Q: How can a nanobody hold on to a site where greasy side chains sit among small polar residues and charged loops? Burying the greasy parts helps, but any polar group pulled out of water needs a new partner. The target is a TonB-dependent receptor from a Flavobacteriaceae bacterium, possibly just one domain of it.

Target: MKISTKTRMIIATCLILTASISYSQQLITGNILDDSGKQIAFASVIEPETSFGTTTNKKGEFTLNIKKLPTKVTISSLNHIQKTIVVNSTENITVILQNRKKKKSSKE

Starting nanobody: DVQLVESGGGLVQPGGSLRLSCAASESIIPLYFMAWYRQGPGEQRELVAVISPDGDAAYADSVKGRFTISRDNAKNMVYLLMSNLRPEDTAVYYCNRNGIGPWGQGTQVTVSS

Here is the predicted structure of the unmutated complex.
Amino acid sequence: MKISTKTRMIIATCLILTASISYSQQLITGNILDDSGKQIAFASVIEPETSFGTTTNKKGEFTLNIKKLPTKVTISSLNHIQKTIVVNSTENITVILQNRKKKKSSKE
Amino acid sequence: DVQLVESGGGLVQPGGSLRLSCAASESIIPLYFMAWYRQGPGEQRELVAVISPDGDAAYADSVKGRFTISRDNAKNMVYLLMSNLRPEDTAVYYCNRNGIGPWGQGTQVTVSS
Repeated sequence: MKISTKTRMIIATCLILTASISYSQQLITGNILDDSGKQIAFASVIEPETSFGTTTNKKGEFTLNIKKLPTKVTISSLNHIQKTIVVNSTENITVILQNRKKKKSSKE
Repeated sequence: DVQLVESGGGLVQPGGSLRLSCAASESIIPLYFMAWYRQGPGEQRELVAVISPDGDAAYADSVKGRFTISRDNAKNMVYLLMSNLRPEDTAVYYCNRNGIGPWGQGTQVTVSS
């Protein structure tokens, strides 16, 4: 007994759908810099919605697994003001954190 | 999900000391960068100290020389020893896996004369 053309199409469609489901996870990569352009090591890079996160390496680089775009990402580091951004694509991103300045001259 | 419980906060005079403790519901602390954050009234949460799985520690400039983060992997604990406390250290202190996962309730530290 031969499988009908309509049955073959249904089977092929199901296989395509399962493959698509398997491919849904995405990687975003990026760099974290301070406001002078220096790399920030060991910064926290977190997707609040999923509780997934990573830490930047010595070069301020990170790789984060995400399930869907767009998503929010929160970046924090020692001596810097925390920042939340919206990530719309998997293109490499650069995030600049503002220094948390405390010691200013007494004048000015 | 892993739960983190902070304790050891309280009211203390300027110049005083406190030791904060962080316990995890699961034995996972040895695997992660662990961190202490604080949030003062009307302020954003601020990273105060971080410790690597290998025990390397780093501190915010505002607390360097006064605070010490440590870990006891066998007990699944992280600590923050705070000394020479100042009124500006008043905040709710949180332990976290370097920002990953849900936050605990925190522990209040109040430095007031």

A: All structures and binding effects here are computed predictions, not measurements. Residues are numbered sequentially along each chain, without an antibody scheme.

At the start, the binder's CDR3 lies against target strands: N98 hydrogen-bonds to target S44 and T55, I100 touches I46 and G53, and G101 pairs backbones with S51. Binder F33 meets target F42 and T55. Binder L47, V50 and D61 cover the target loop from S77 to N79, and E46 meets target R100. Each step is compared with the current lead, the best design so far.

Q: What does I100→Y in CDR3 do?

A: Predicted binding is essentially unchanged. Tyrosine keeps the contacts with target I46 and G53 and adds a hydrogen bond to the G53 backbone. Elsewhere, binder A58 meets target F42, while N98 stops packing against S44. These shifts may cancel, and the starting design stays.

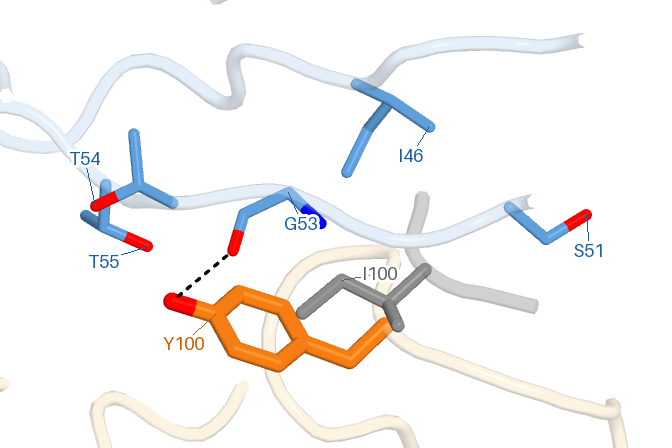
I100→Y near target I46, S51 and G53, with the old side chain gray, the new one orange and target residues blue. These views use one predicted model apiece and draw its polar contacts as dashes; the discussion ignores those that don't recur across predictions.

Q: And N98→Y, in the same loop?

A: That is a predicted gain. Asparagine's hydrogen bond to target T55 goes, but the backbone bond to S44 remains. Tyrosine lies across A43, S44 and T55 and hydrogen-bonds to the backbone of F42. Its ring probably covers these small residues while its hydroxyl finds a partner beyond asparagine's reach. Y98 enters the current lead.

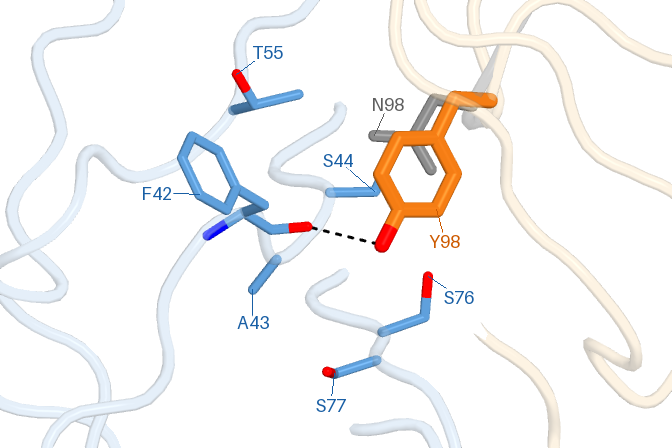
N98→Y beside target F42, A43, S44 and T55.

Q: How does I100→L compare?

A: It leaves predicted binding about where it was. Isoleucine now only grazes target I46, S51 and G53, whereas leucine rests against I46, S51 and F52. The closer fit brings no clear benefit, so I100 stays.

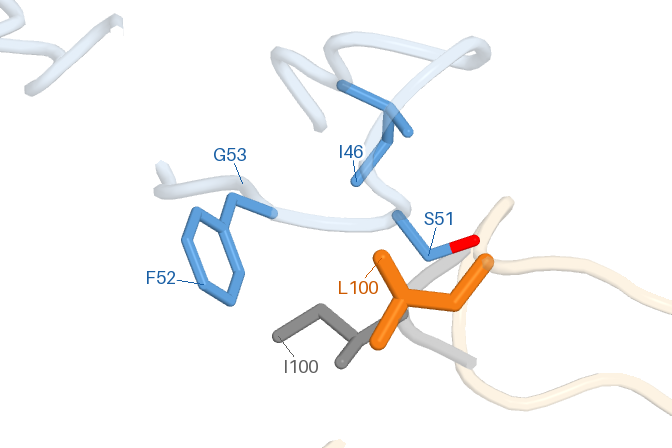
I100→L with target I46, S51, F52 and G53.

Q: What about Y98→G with G99→Y?

A: The pair gives a large predicted loss, with no reliable placement on the target. The ring leaves its patch around target S44 and appears where binder G99 only brushed S44, I46 and S51. A tyrosine next door apparently cannot substitute, though either mutation could be responsible.

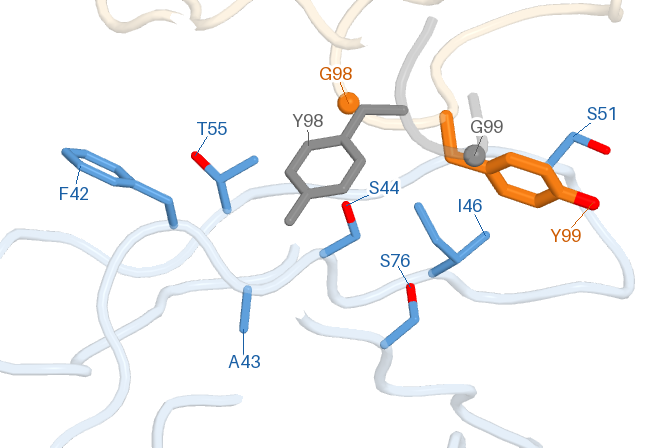
Y98→G and G99→Y near target F42, S44, I46 and S51.

Q: Next come F33→N in CDR1, P53→I and D54→E in CDR2, and Y98→N.

A: This variant is far less likely to bind, by the model, and its position is uncertain. Binder F33 only skimmed target F42 and T55, and P53 and D54 had no steady contact. Undoing Y98 is a plausible cause, but the starting design docked with N98, so the other mutations may contribute.

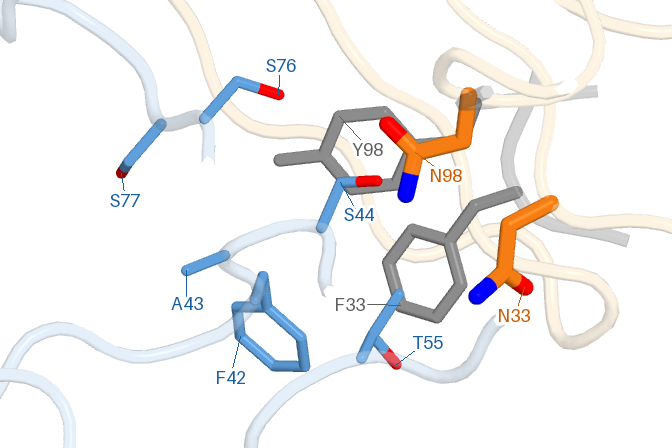
Y98→N and F33→N near target F42, S44 and T55.

Q: What does Y98→G do alone?

A: It is predicted to weaken binding greatly, leaving no dependable docking. Glycine has neither a ring to cover target A43, S44 and T55 nor a hydroxyl for the F42 backbone, and it may loosen the loop too. This mutation alone could account for the loss seen with G99→Y.

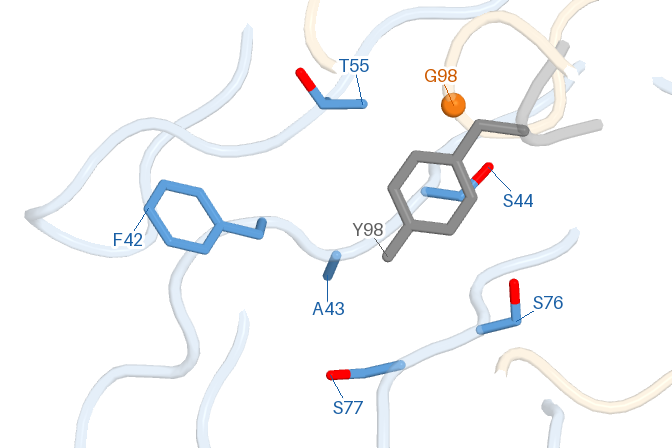
Y98→G beside target F42, A43, S44 and T55.

Q: Suppose F33→N is paired with Y59→A in CDR2.

A: Predicted binding is improved. N33 settles against target F42, which phenylalanine only skimmed. Binder Y59 brushed target L78 and N79, and alanine brushes only L78. Binder Y98 now packs against F42 as well, and I100 against S51, while V50 loses its packing on L78. Smaller side chains may let the binder seat better, but neither mutation can be credited alone. Both are carried forward.

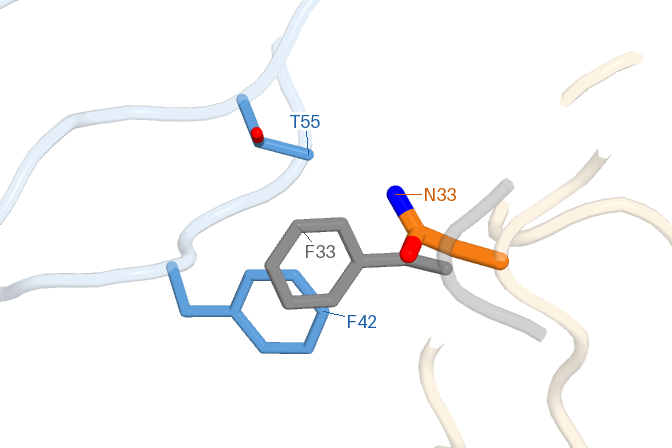
F33→N with target F42 and T55.

Q: What happens with Y98→R?

A: The predicted loss is large, and the complex has no trustworthy arrangement. Arginine is long and can donate hydrogen bonds, but it replaces a rigid ring with a flexible, charged chain. The patch of target F42, A43, S44 and T55 has no acidic side chain to balance it, which may explain the result.

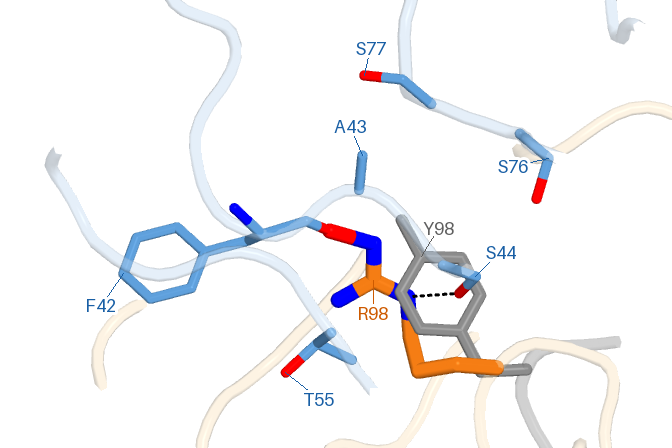
Y98→R near target F42, A43, S44 and T55.

Q: And Y98→I with G99→R?

A: Predicted binding is sharply reduced, with no settled pose. Isoleucine cannot make tyrosine's side-chain hydrogen bond to the target F42 backbone, and arginine adds bulk and charge where glycine just brushed target S44 and I46. Their effects cannot be separated here.

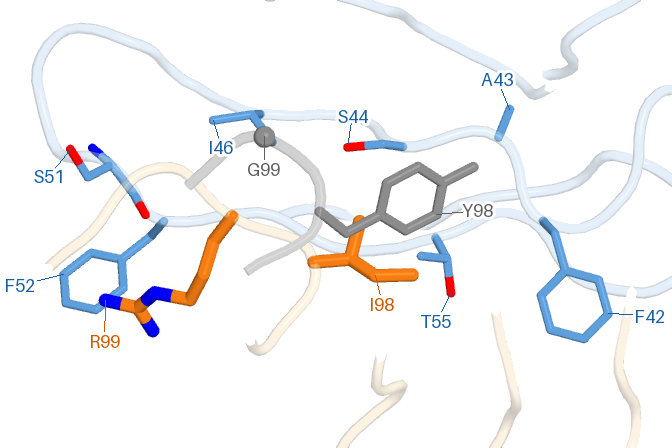
Y98→I and G99→R near target F42, S44 and I46.

Q: How do N33→P, A59→Y, Y98→I and I100→F fare together?

A: They are predicted to weaken binding severely, and the binder cannot be placed with confidence. The old residues at 33 and 98 both met target F42, A59 grazed L78, and I100 met S51. Losing the tyrosine at 98 is one suspect, and proline could also distort CDR1.

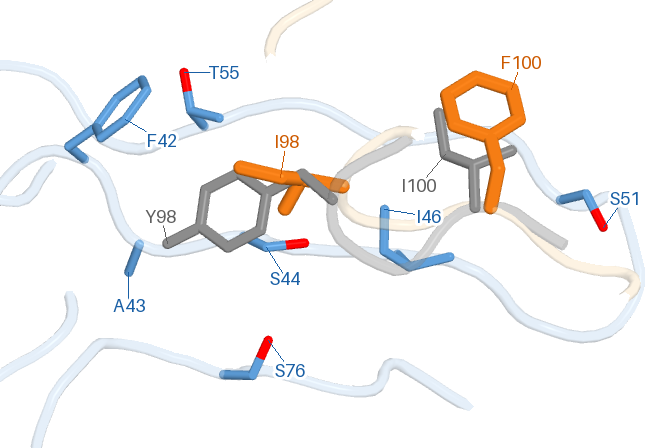
Y98→I and I100→F, overlaid on the current lead's pose, near target F42, S44, I46 and S51.

Q: What about S52→I in CDR2 with Y98→H?

A: This is a large predicted loss. Histidine keeps the backbone bond to target S44 and packs against S44 and T55, but loses A43 and both kinds of contact with F42. Binder I52 presses on F42, which serine only grazed, while N33 loses it. The shorter ring probably cannot span the patch, though I52 may share the blame.

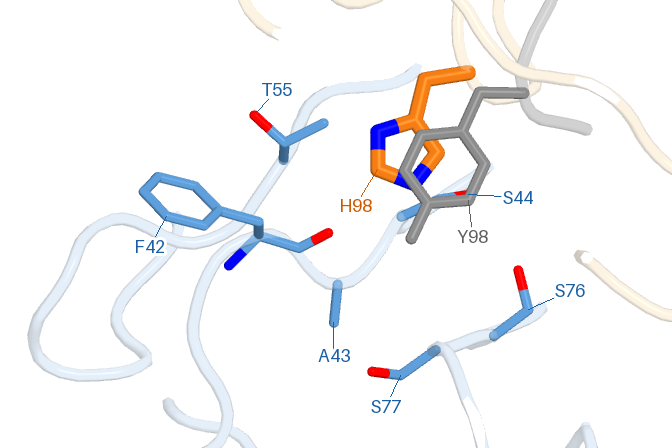
Y98→H with target F42, A43, S44 and T55.

Q: Then V50→I in CDR2, with A59→I, Y98→I and I100→M?

A: By the model, binding becomes much less likely. Binder I50 adds target L78 to its F42 contact, I59 still only grazes L78, and M100 keeps S51. Binder S52 gains F42 as N33 loses it. I98 touches target S44, I46 and T55 but makes neither of tyrosine's hydrogen bonds. Extra greasy contact elsewhere apparently does not compensate, although no single mutation is isolated.

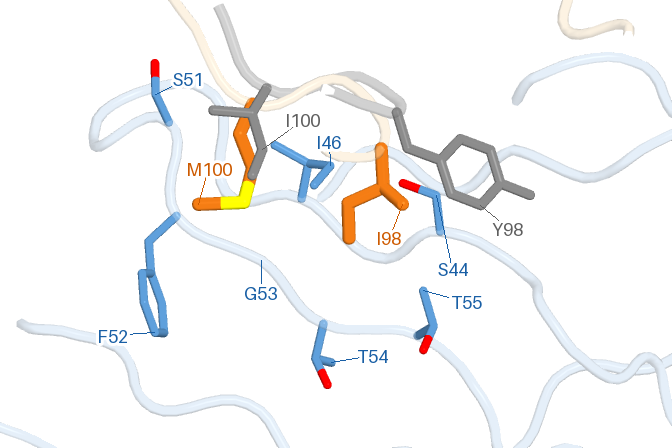
Y98→I and I100→M near target S44, I46, S51 and T55.

Q: What does G99→R do by itself?

A: Predicted binding drops steeply, and no reliable pose emerges even with Y98 present. Glycine barely meets target S44 and I46, so its value probably lies in leaving room or allowing a backbone bend that arginine resists. A residue with little contact can still matter.

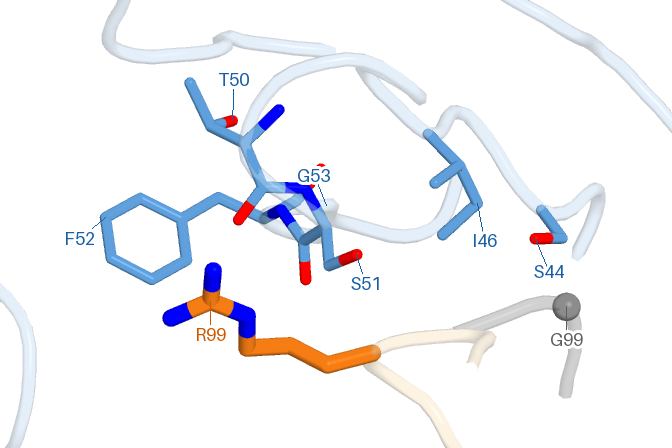
G99→R, overlaid on the current lead's pose, near target S44, I46 and S51.

Q: And A58→Q in CDR2?

A: It is predicted to strengthen binding. Alanine hardly reaches target L78, whereas glutamine lies against it, and binder V50 regains its packing there. Glutamine's methylene groups can plausibly cover the leucine while its amide stays in water. Q58 joins the current lead.

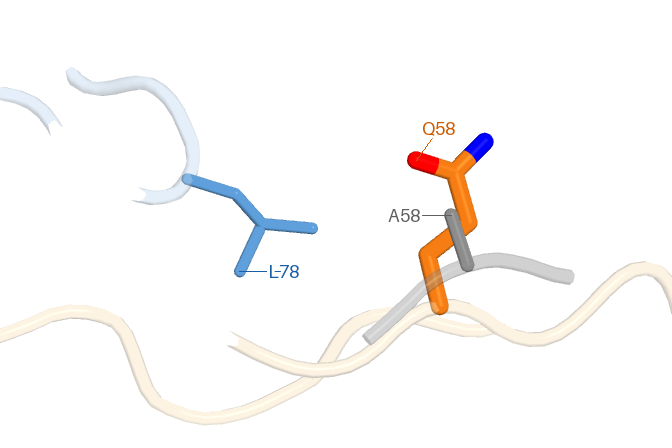
A58→Q beside target L78.

Q: What follows from Q58→V with G99→L?

A: A large predicted loss follows, with the docking left uncertain. Valine is shorter than the glutamine that reached target L78, and leucine fills the space glycine left near S44 and I46. Crowding at 99 would fit the arginine result, but valine's share is unknown.

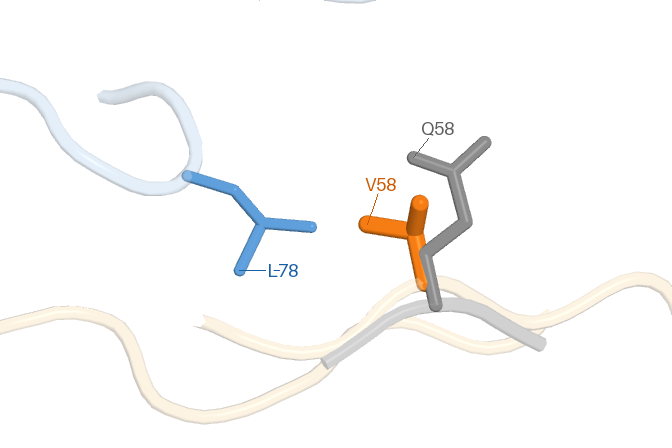
Q58→V, overlaid on the current lead's pose, beside target L78.

Q: How about I29→V in CDR1?

A: Predicted binding stays about the same. Neither side chain steadily touches the target, so trimming a methyl group has little to act on. The current lead keeps I29.

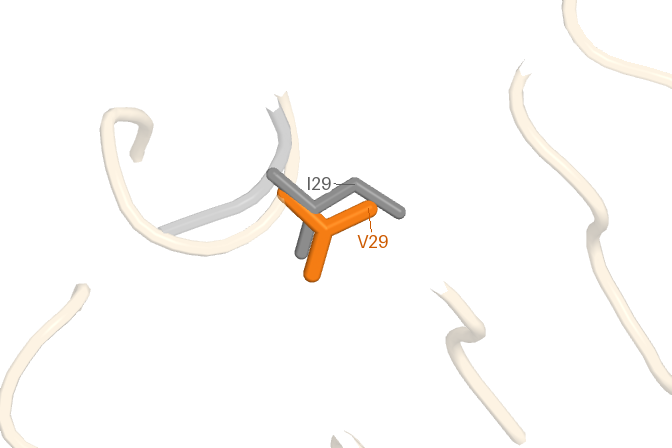
I29→V, with no target residue close enough to be drawn.

Q: Consider A59→W, Y98→L, I100→S and G101→S.

A: Predicted binding is greatly reduced, without a credible placement. Leucine lacks the hydroxyl that bonded to the target F42 backbone, and the two serines alter the stretch facing target S51. Tryptophan adds bulk where alanine only brushed L78. Any of these could contribute.

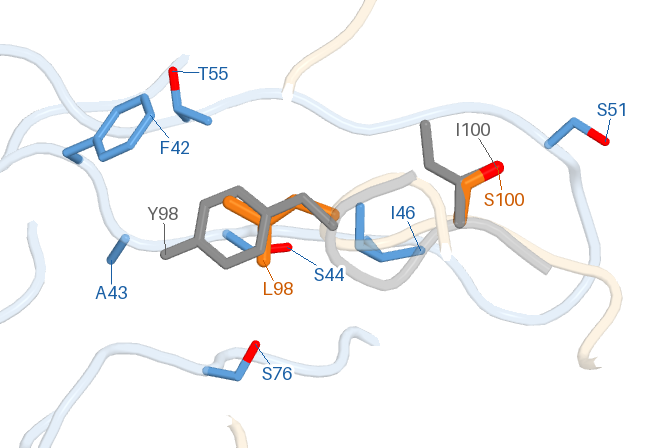
Y98→L and I100→S, overlaid on the current lead's pose, near target F42, S44, I46 and S51.

Q: What about Q58→F with Y98→W?

A: The model makes this pair far less likely to bind and finds no firm pose. Phenylalanine replaces the flexible chain on target L78. Tryptophan is wider than tyrosine and holds its hydrogen-bond donor elsewhere, so it may miss the F42 backbone. Being aromatic may not suffice at 98, though F58 clouds that inference.

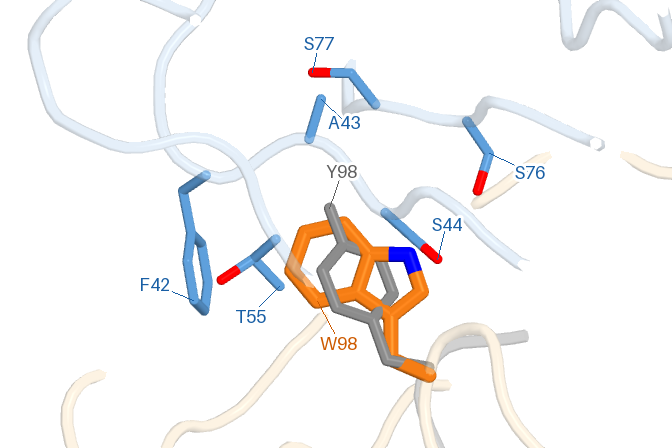
Y98→W, overlaid on the current lead's pose, near target F42, A43, S44 and T55.

Q: And I29→V and P30→R in CDR1, with P53→I and I100→L?

A: Together they give a predicted gain and are carried forward. L100 packs against target I46 and F52, where isoleucine met S51, and binder D61 gains contact with target K102. Positions 29, 30 and 53 have no steady target contact before or after. I29→V and I100→L were each neutral in earlier leads, so the contacts do not fully explain the gain. Replacing the prolines might reshape the loops.

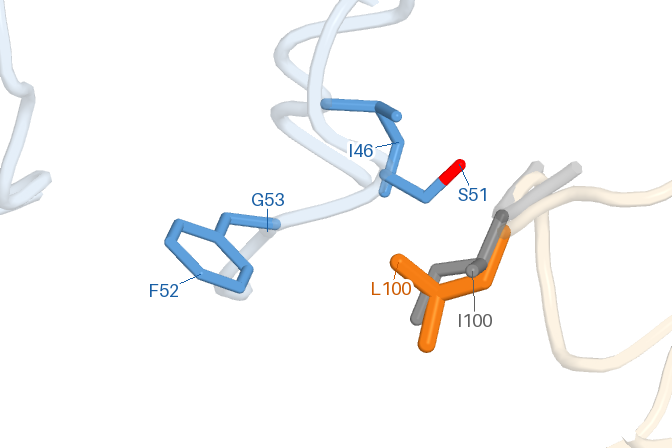
I100→L among target I46, S51, F52 and G53.

Q: Which design comes out best overall?

A: The one just formed, which carries I29→V, P30→R, F33→N, P53→I, A58→Q, Y59→A, N98→Y and I100→L. It shows a large predicted gain over the start, and its modelled interface is confident.

Final nanobody: DVQLVESGGGLVQPGGSLRLSCAASESIVRLYNMAWYRQGPGEQRELVAVISIDGDAQAADSVKGRFTISRDNAKNMVYLLMSNLRPEDTAVYYCNRYGLGPWGQGTQVTVSS

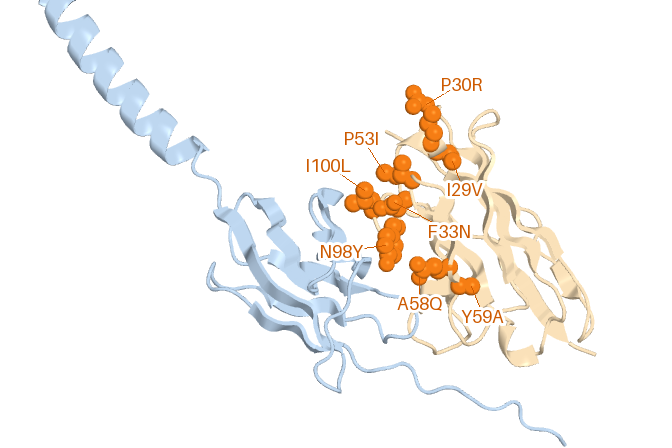
The final complex, with the target pale blue, the binder pale orange and side chains that differ from the start as orange spheres.

Q: So what does this target want from a binder?

A: The predictions favor tyrosine at binder position 98, with its ring spread over target F42, A43, S44 and T55 and hydrogen bonds to the F42 backbone and S44. They favor glycine at 99. Position 100 is more tolerant, accepting isoleucine, leucine or tyrosine near target I46.

Target F42 is also met by binder N33 and V50, and target L78 by L47, V50 and Q58, where glutamine's reach is favored over alanine. The smaller residues at 33 and 59 are supported only as a pair.

The framework supplies polar partners in the final model. Binder Y37 hydrogen-bonds to target S76 and D61 to N79, while E43, E46 and D61 form salt bridges with target K103, R100 and K102, respectively. No step tests these positions, but their chemistry suits the target's basic loop.

The predictions argue against replacing Y98 or putting a large side chain at 99. The evidence is clearest for glycine or arginine at 98 and arginine at 99, each of which causes a large predicted loss on its own.